Side-chain substitutions in a minibinder against a Verrucomicrobium tetratricopeptide repeat protein

The target is a tetratricopeptide repeat protein from Verrucomicrobium, possibly a single domain of it: MALLPDRLSQTLRRCEGYGELGMWHQAWEELEDLPDQDRTRLPALIWRVRTLVGMGFHRNAVSLGGSLVRTFPASVGVKGVMCEALIALARSETQTGDPQVARECLAQCLEIDPDRRQGILSMPEFRHFASALLGD

The starting minibinder is: SLVFFILDFLFAIILFLRKRGLLSKEEADKLIRIPFRVYDYFMREEIENSPSFRKARKKKKKKK

This is the structural model for those sequences.
């Protein structure tokens, strides 16, 4: 008889709340408090990618997200968070890094989810630049 | 780097076994946790030792 939400669900709801407030280090600590068997479950891993993006660890987010996409290719949640990570890394690389890496990240994102093209082109960082990168 | 190579290697083995029908979906899901535990271990060390993370943690150091 389960009268309370399970621990994983409660933890992830707190992560969502912390994320909405921009408190990504607190979301990280919530994930660190999970038991080992929960830390490697898909919903927790999705939030781990999302938290890494929020904390600014974009390469780590793309690395984990990529492994998740290869493992769970049909998961909408995984595709979504991987695209979020790729866009975040692309923004960072466009501003202070390698534009070729940014172009590759956006190409990967569109390969995973082509419907994001309009959203990417509407972003200020990409409006002028992404059209050239994506071969509009 | 090293973590992503380990993940790719272990992922490929598990995916191959799953495609060959040697693993059920539940078995593959359990096994795939192993490479993600490896990633979690190395990533935690990398992230928590980074300067930006340590600064944020110090800002939060209200308790002793």
């Amino acid at each position: 008889m389960a009268l309370l939400p399970d621990r994983l669900s409660q933890t992830l709801r707190r992560c969502e709340g912390y994320g909405e407030l921009g408190m990504w280090h607190q979301a990280w600590e919530e994930l660190e408090d999970l038991p080992d068997q929960d830390r490697t479950r898909l919903p927790a891993l999705i939030w781990r990618v999302r938290t890494l993006v929020g904390m600014g660890f974009h390469r780590n987010a793309v690395s984990l997200g990529g492994s998740l996409v290869r493992t769970f290719p049909a998961s909408v949640g995984v595709k979504g968070v991987m695209c979020e990570a790729l866009i975040a890394l692309a923004r960072s690389e466009t501003q202070t890094g390698d534009p070729q890496v940014a172009r590759e990240c956006l190409a990967q994102c569109l390969e995973i989810d082509p419907d994001r093209r309009q959203g990417i082109l509407s972003m200020p960082e990409f409006r002028h630049f992404a059209s050239a990168l994506l071969g509009d | 780097s090293l973590v992503f190579f380990i993940l790719d290697f272990l992922f490929a083995i598990i995916l191959f076994l799953r495609k060959r029908g040697l693993l059920s979906k539940e078995e593959a899901d359990k096994l795939i946790r192993i490479p993600f535990r490896v990633y979690d271990y190395f990533m935690r060390e990398e992230i928590e030792n980074s300067p930006s993370f340590r600064k944020a943690r110090k800002k939060k150091k209200k308790k002793k």

All structures, and all verdicts on whether a change helps, harms or maintains binding, are computed rather than measured.

The first variant combines L7→S in the binder's first helix with F53→W in its third, and ranks lower than the starting design, which remains the incumbent. Neither design can be placed reliably on the target, so contacts cannot say whether the smaller, polar serine or the bulkier tryptophan is responsible.

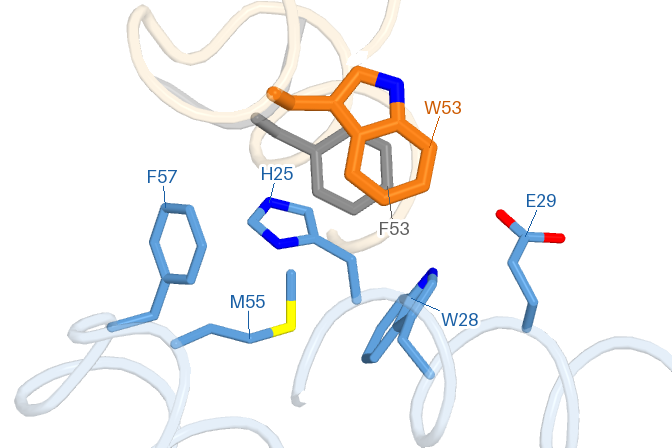
Binder substitution F53→W, with the old side chain in gray, the new one in orange, and target H25, W28, E29, M55 and F57 in blue. The close-ups each come from a single predicted structure, whose polar contacts are dashed; the text counts only contacts that most of the models share.

S50→N, in a binder loop, leaves predicted binding about the same and is not kept. One small polar side chain replaces another, and the binding mode stays uncertain.

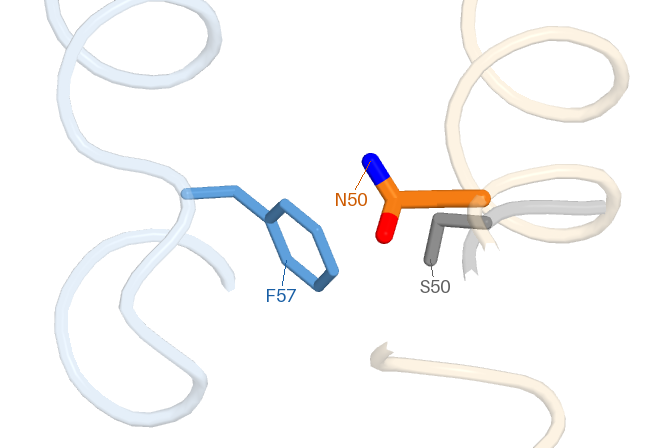
Binder S50→N with target F57.

R33→V, in the binder's second helix, ranks level with the incumbent and is set aside. Trading a long, positive side chain for a short, nonpolar one yields no dependable docking arrangement.

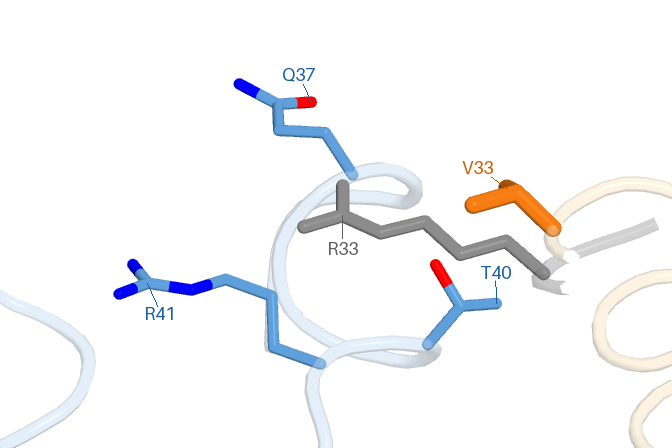
Binder R33→V with target Q37, T40 and R41.

Pairing F36→M in the binder's second helix with F53→T in its third is predicted to weaken binding. Two aromatic rings disappear together, but without a trustworthy complex the loss cannot be traced to either.

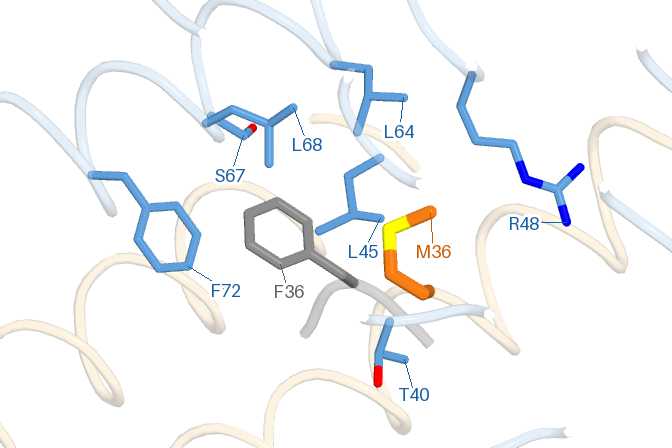
Binder F36→M with target residues including L45, L64, S67 and L68.

S50→R, in the binder loop, is disfavored by the calculation. Since asparagine is tolerated here, arginine's length or charge may be the liability, though there are no reliable contacts to confirm it.

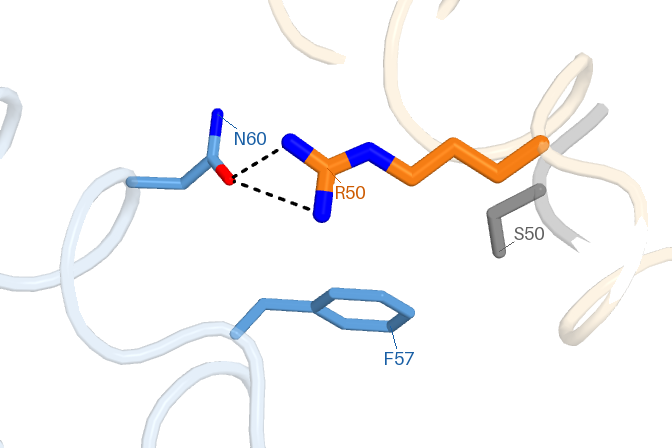
Binder S50→R with target F57 and N60.

The variant carrying M43→N in the binder's second helix and A56→V in its third is expected to reduce affinity. Both new residues generally suit helices less well than those they replace. That is only a possible cause, as the interface remains undefined.

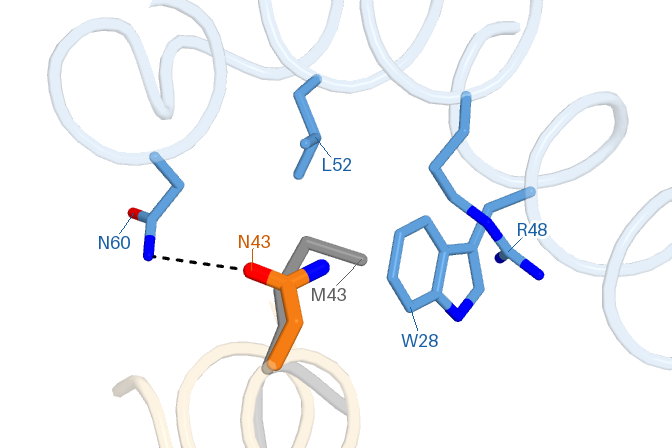
Binder M43→N with target W28, R48, L52 and N60.

R33→Q and F36→T, both in the binder's second helix, together rank lower. They remove a positive charge and an aromatic ring about one turn apart, but the binder's placement is too uncertain to show which matters.

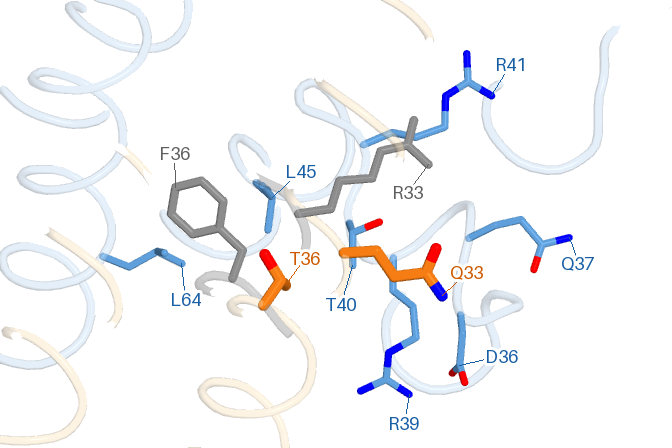
Binder F36→T and R33→Q with target residues including Q37, T40, L45 and L64.

With R57→S in the binder's third helix, expected affinity is essentially unchanged, and arginine stays. Neither version docks convincingly, so the tie says little about the value of this charge in a well-formed interface.

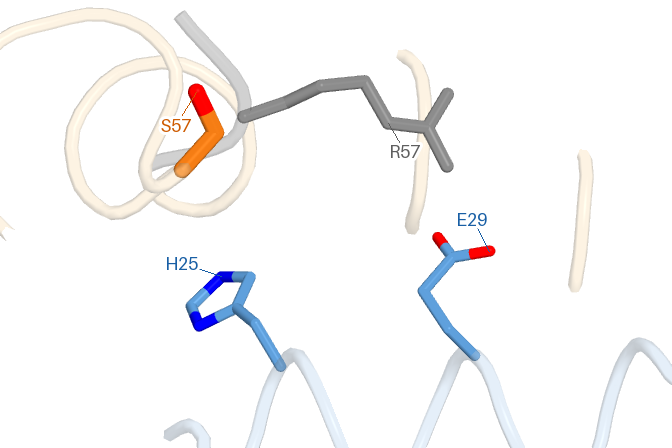
Binder R57→S with target H25 and E29.

L15→K, in the binder's first helix, makes no appreciable difference to the ranking and is not adopted. A charge replaces a hydrophobic side chain, and the binder still has no settled position.

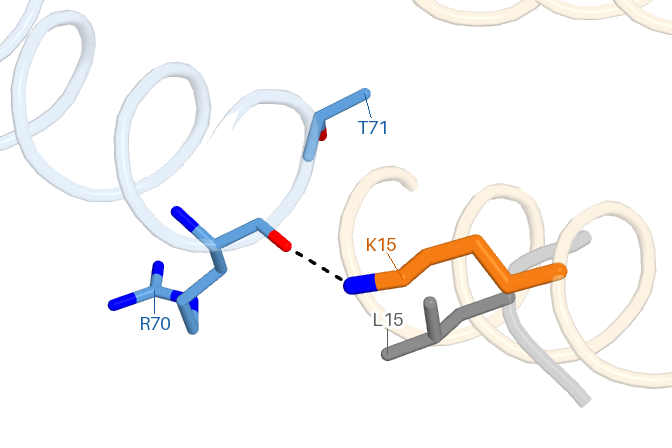
Binder L15→K with target R70 and T71.

Combining D8→R in the binder's first helix with I47→L in its second is predicted to weaken binding. The charge reversal is chemically more drastic than the exchange of isomers, but their effects are not separated and no dependable contacts explain the result.

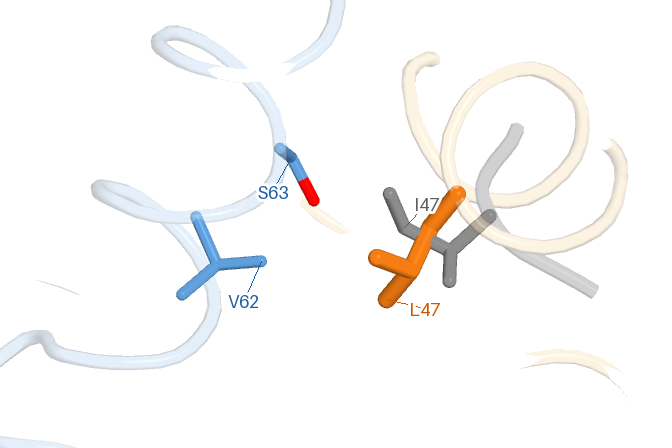
Binder I47→L with target V62 and S63, the old binder superimposed on the new pose.

R37→F with I47→M, both in the binder's second helix, is disfavored, leaving the starting design as the incumbent. A charge gives way to a ring and a branched side chain to a flexible one, with no credible interface against which to interpret either.

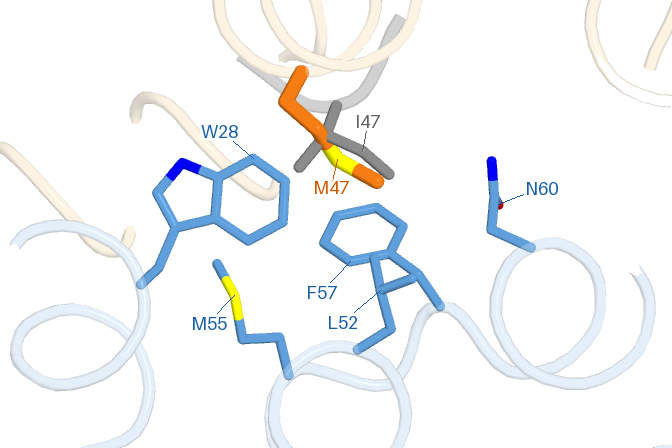
Binder I47→M with target W28, L52, M55, F57 and N60.

S52→Q and K60→F, both in the binder's third helix, are together predicted to strengthen binding, and this variant becomes the incumbent. The model now places the binder with confidence. Binder Q52 hydrogen-bonds to the backbone of target M55 and rests against target F57, while binder F60 lies against target H25 and Q26. Glutamine reaches farther than serine, and phenylalanine offers a flat packing surface that lysine lacks. Either or both could help anchor this helix, so the credit belongs to the pair.

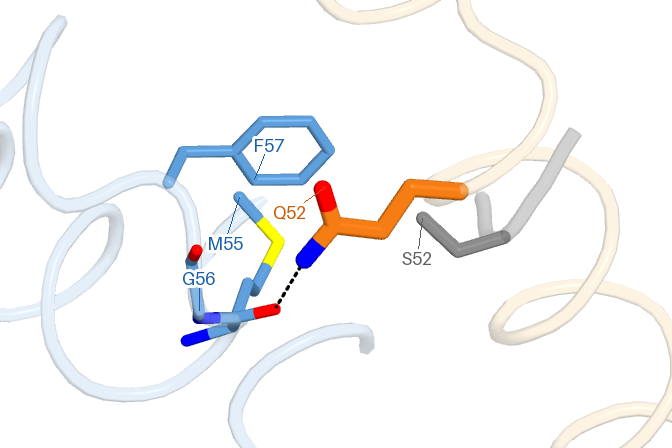
Binder S52→Q with target M55, G56 and F57.

F11→L, in the binder's first helix, ranks higher and is carried forward. The phenylalanine packs against target S67, whereas leucine only grazes target S67 and T71. Elsewhere, binder F36 loses its contacts with target T40 and F72. These changes do not readily explain the gain, although a smaller side chain might let the neighboring helices settle more comfortably.

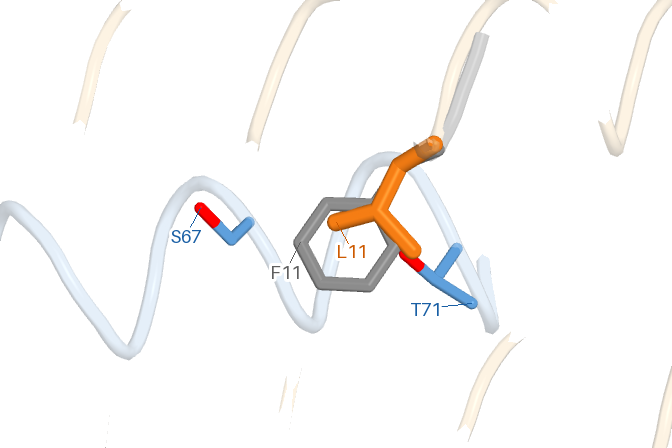
Binder F11→L with target S67 and T71.

Q52→Y, in the binder's third helix, is expected to reduce affinity sharply, so glutamine stays. Tyrosine gives up the hydrogen bond to the target's M55 backbone and the packing on its F57, instead bonding to the backbone of target H25 and leaning on H25 and M55. The whole binder shifts. Its F4 gains contact with target N60, but its F36 leaves target S67 and T71, and its E46 loses a hydrogen bond to target N60. The bulky ring appears to find new partners at the expense of distant parts of the interface.

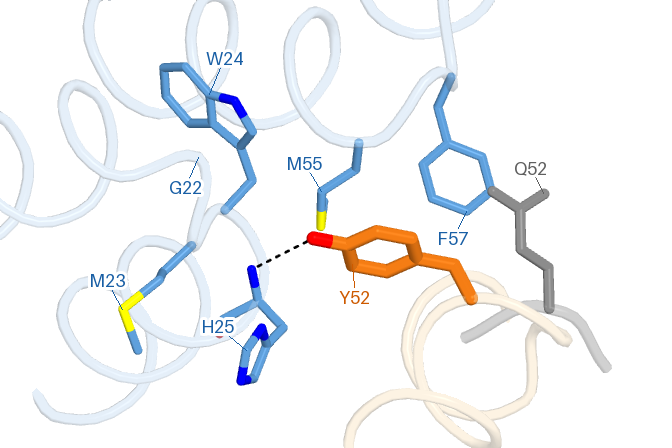
Binder Q52→Y with target residues including H25, M55 and F57.

F36→Y, in the binder's second helix, is favored by the calculation and joins the incumbent. The ring keeps its packing against target L45, L64, S67, L68 and T71, and also reaches target T40. The new hydroxyl hydrogen-bonds to the side chains of target S67 and T71 and to the S67 backbone. Tyrosine probably suits this patch because it serves both the nonpolar leucines and the polar groups beside them.

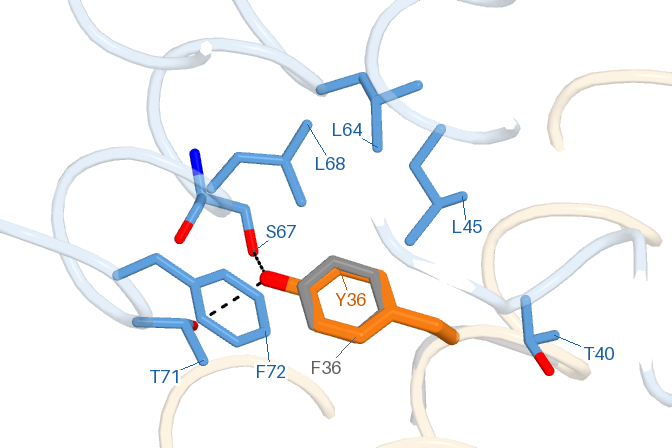
Binder F36→Y with target residues including T40, L45, L64, S67, L68 and T71.

M43→L, in the binder's second helix, is expected to enhance affinity and is retained. Both side chains touch target R48 and L52, but leucine exchanges methionine's contact with target L64 for one with target N60. Being less flexible, leucine may fill this largely hydrophobic space with a smaller loss of freedom on binding.

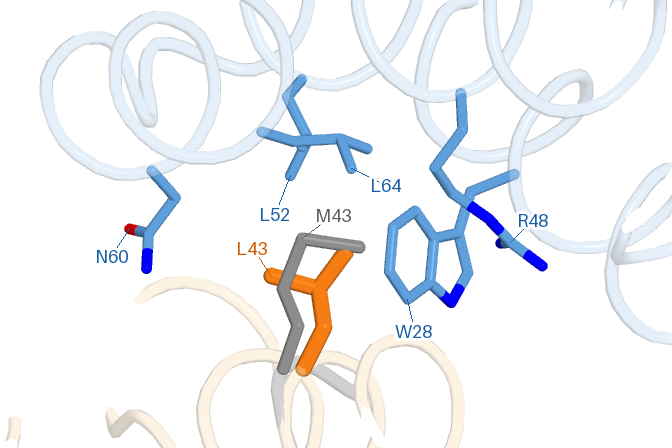
Binder M43→L with target W28, R48, L52, N60 and L64.

The variant with L10→I in the binder's first helix and P35→T in its second ranks higher and takes over as incumbent. Neither position makes lasting contact with the target before or after, so the benefit is presumably indirect. Proline interrupts a helix's backbone hydrogen bonding, and replacing it could steady the segment bearing binder Y36. Isoleucine might also alter internal packing, and neither substitution is tested alone.

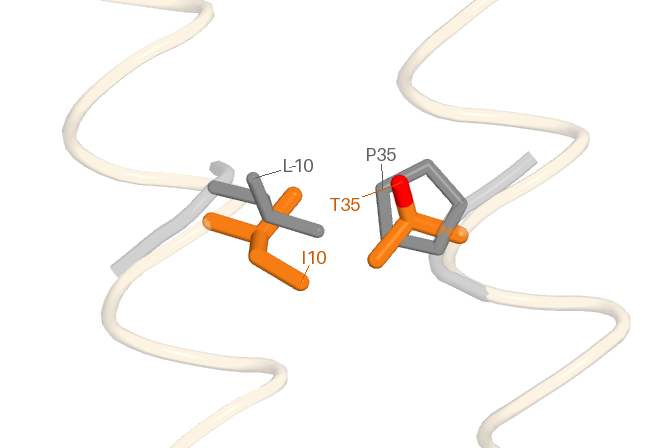
Binder L10→I and P35→T, with no target residue near enough to be drawn.

L11→Y in the binder's first helix, together with Q52→M in its third, is predicted to weaken binding greatly, and both are discarded. Binder Y11 packs against target T71 and hydrogen-bonds to it, where leucine only brushes the surface. Binder M52 touches target G56 and F57 but cannot reproduce glutamine's hydrogen bond to the target's M55 backbone. Binder Y39 also loses its bond to the backbone of target S63. The lost bonds, or renewed bulk at binder position 11, may outweigh the new contacts.

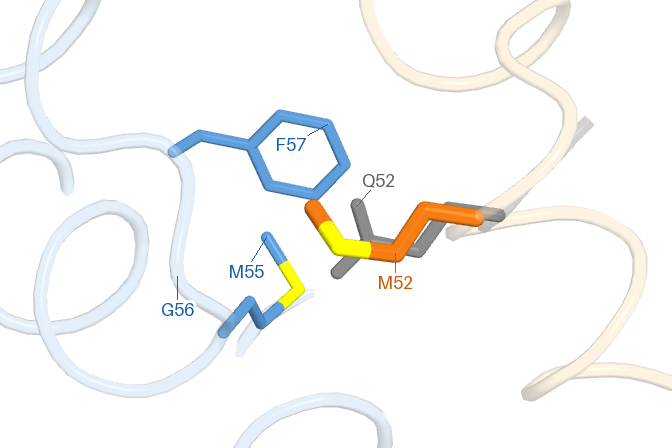
Binder Q52→M with target M55, G56 and F57.

L43→V and R44→F, adjacent in the binder's second helix, rank far lower, and the incumbent stands. The shorter valine keeps none of leucine's contacts with target R48, L52 and N60. Phenylalanine packs against target W28, R48 and L64 and removes a positive charge near target R39, but forfeits arginine's salt bridge to target E32. Elsewhere, binder R37 gains a salt bridge to target D36 and binder F4 meets target S63, while binder Y39 loses a hydrogen bond to that serine. The gains apparently fail to cover the losses, though the blame cannot be divided between the substitutions.

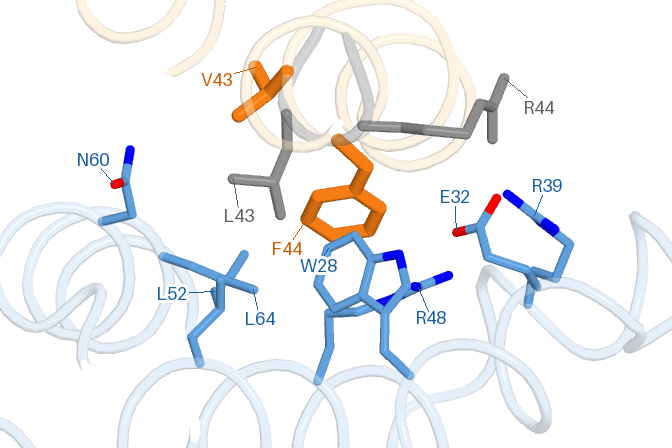
Binder R44→F and L43→V with target W28, E32, R39, R48, L52, N60 and L64.

The best design overall carries L10→I, F11→L, P35→T, F36→Y, M43→L, S52→Q and K60→F. It ranks far above the start and has a confidently predicted interface. Its sequence is: SLVFFILDFILAIILFLRKRGLLSKEEADKLIRITYRVYDYFLREEIENSPQFRKARKKFKKKK

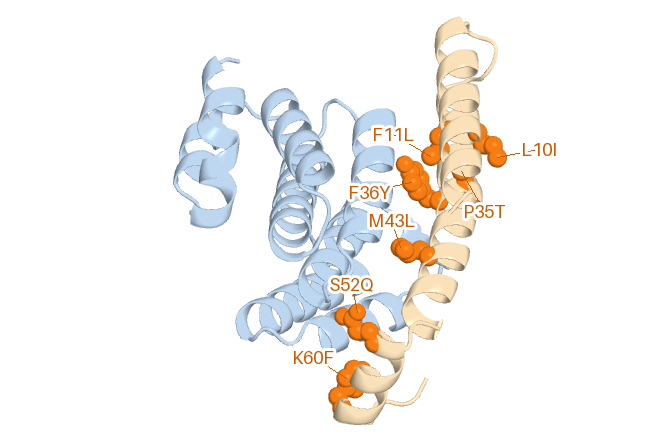
The final complex, with the target in pale blue, the binder in pale orange and side chains that differ from the start as orange spheres.

Against this target, the predictions favor a binder whose second helix combines hydrophobic packing with hydrogen bonds. The best-isolated preferences there are tyrosine at binder position 36, which covers target L45, L64 and L68 while bonding to S67 and T71, and leucine at position 43, against target R48, L52 and N60. Binder Y39 bonds to target S63 and L64, and binder I47 packs among target W28, L52, F57 and N60. In the third helix, the calculation favors glutamine at position 52, bonded to the target's M55 backbone, together with phenylalanine at 60, against target H25, Q26 and E29. Binder F53 adds a ring against target H25, W28, M55 and F57.

Complementary charges surround this core in the model. Binder D8 pairs with target R70, binder D40 with target R39 and R48, binder R44 with target E32, and binder R57 with target E29. Binder R33, E46 and E48 hydrogen-bond to target T40, N60 and W28, respectively. None of these is tested alone in a reliably docked design, so their individual worth is uncertain.

The predictions argue against tyrosine at binder position 52 and prefer leucine to an aromatic ring at 11. On the weaker evidence of paired substitutions, they also discourage methionine at 52, valine or asparagine at 43, phenylalanine at 44, proline at 35, and removal of the ring at 36 or 53. Above all, they favor keeping the existing hydrogen bonds and packing intact, since each of the most heavily disfavored variants makes new contacts while breaking established ones.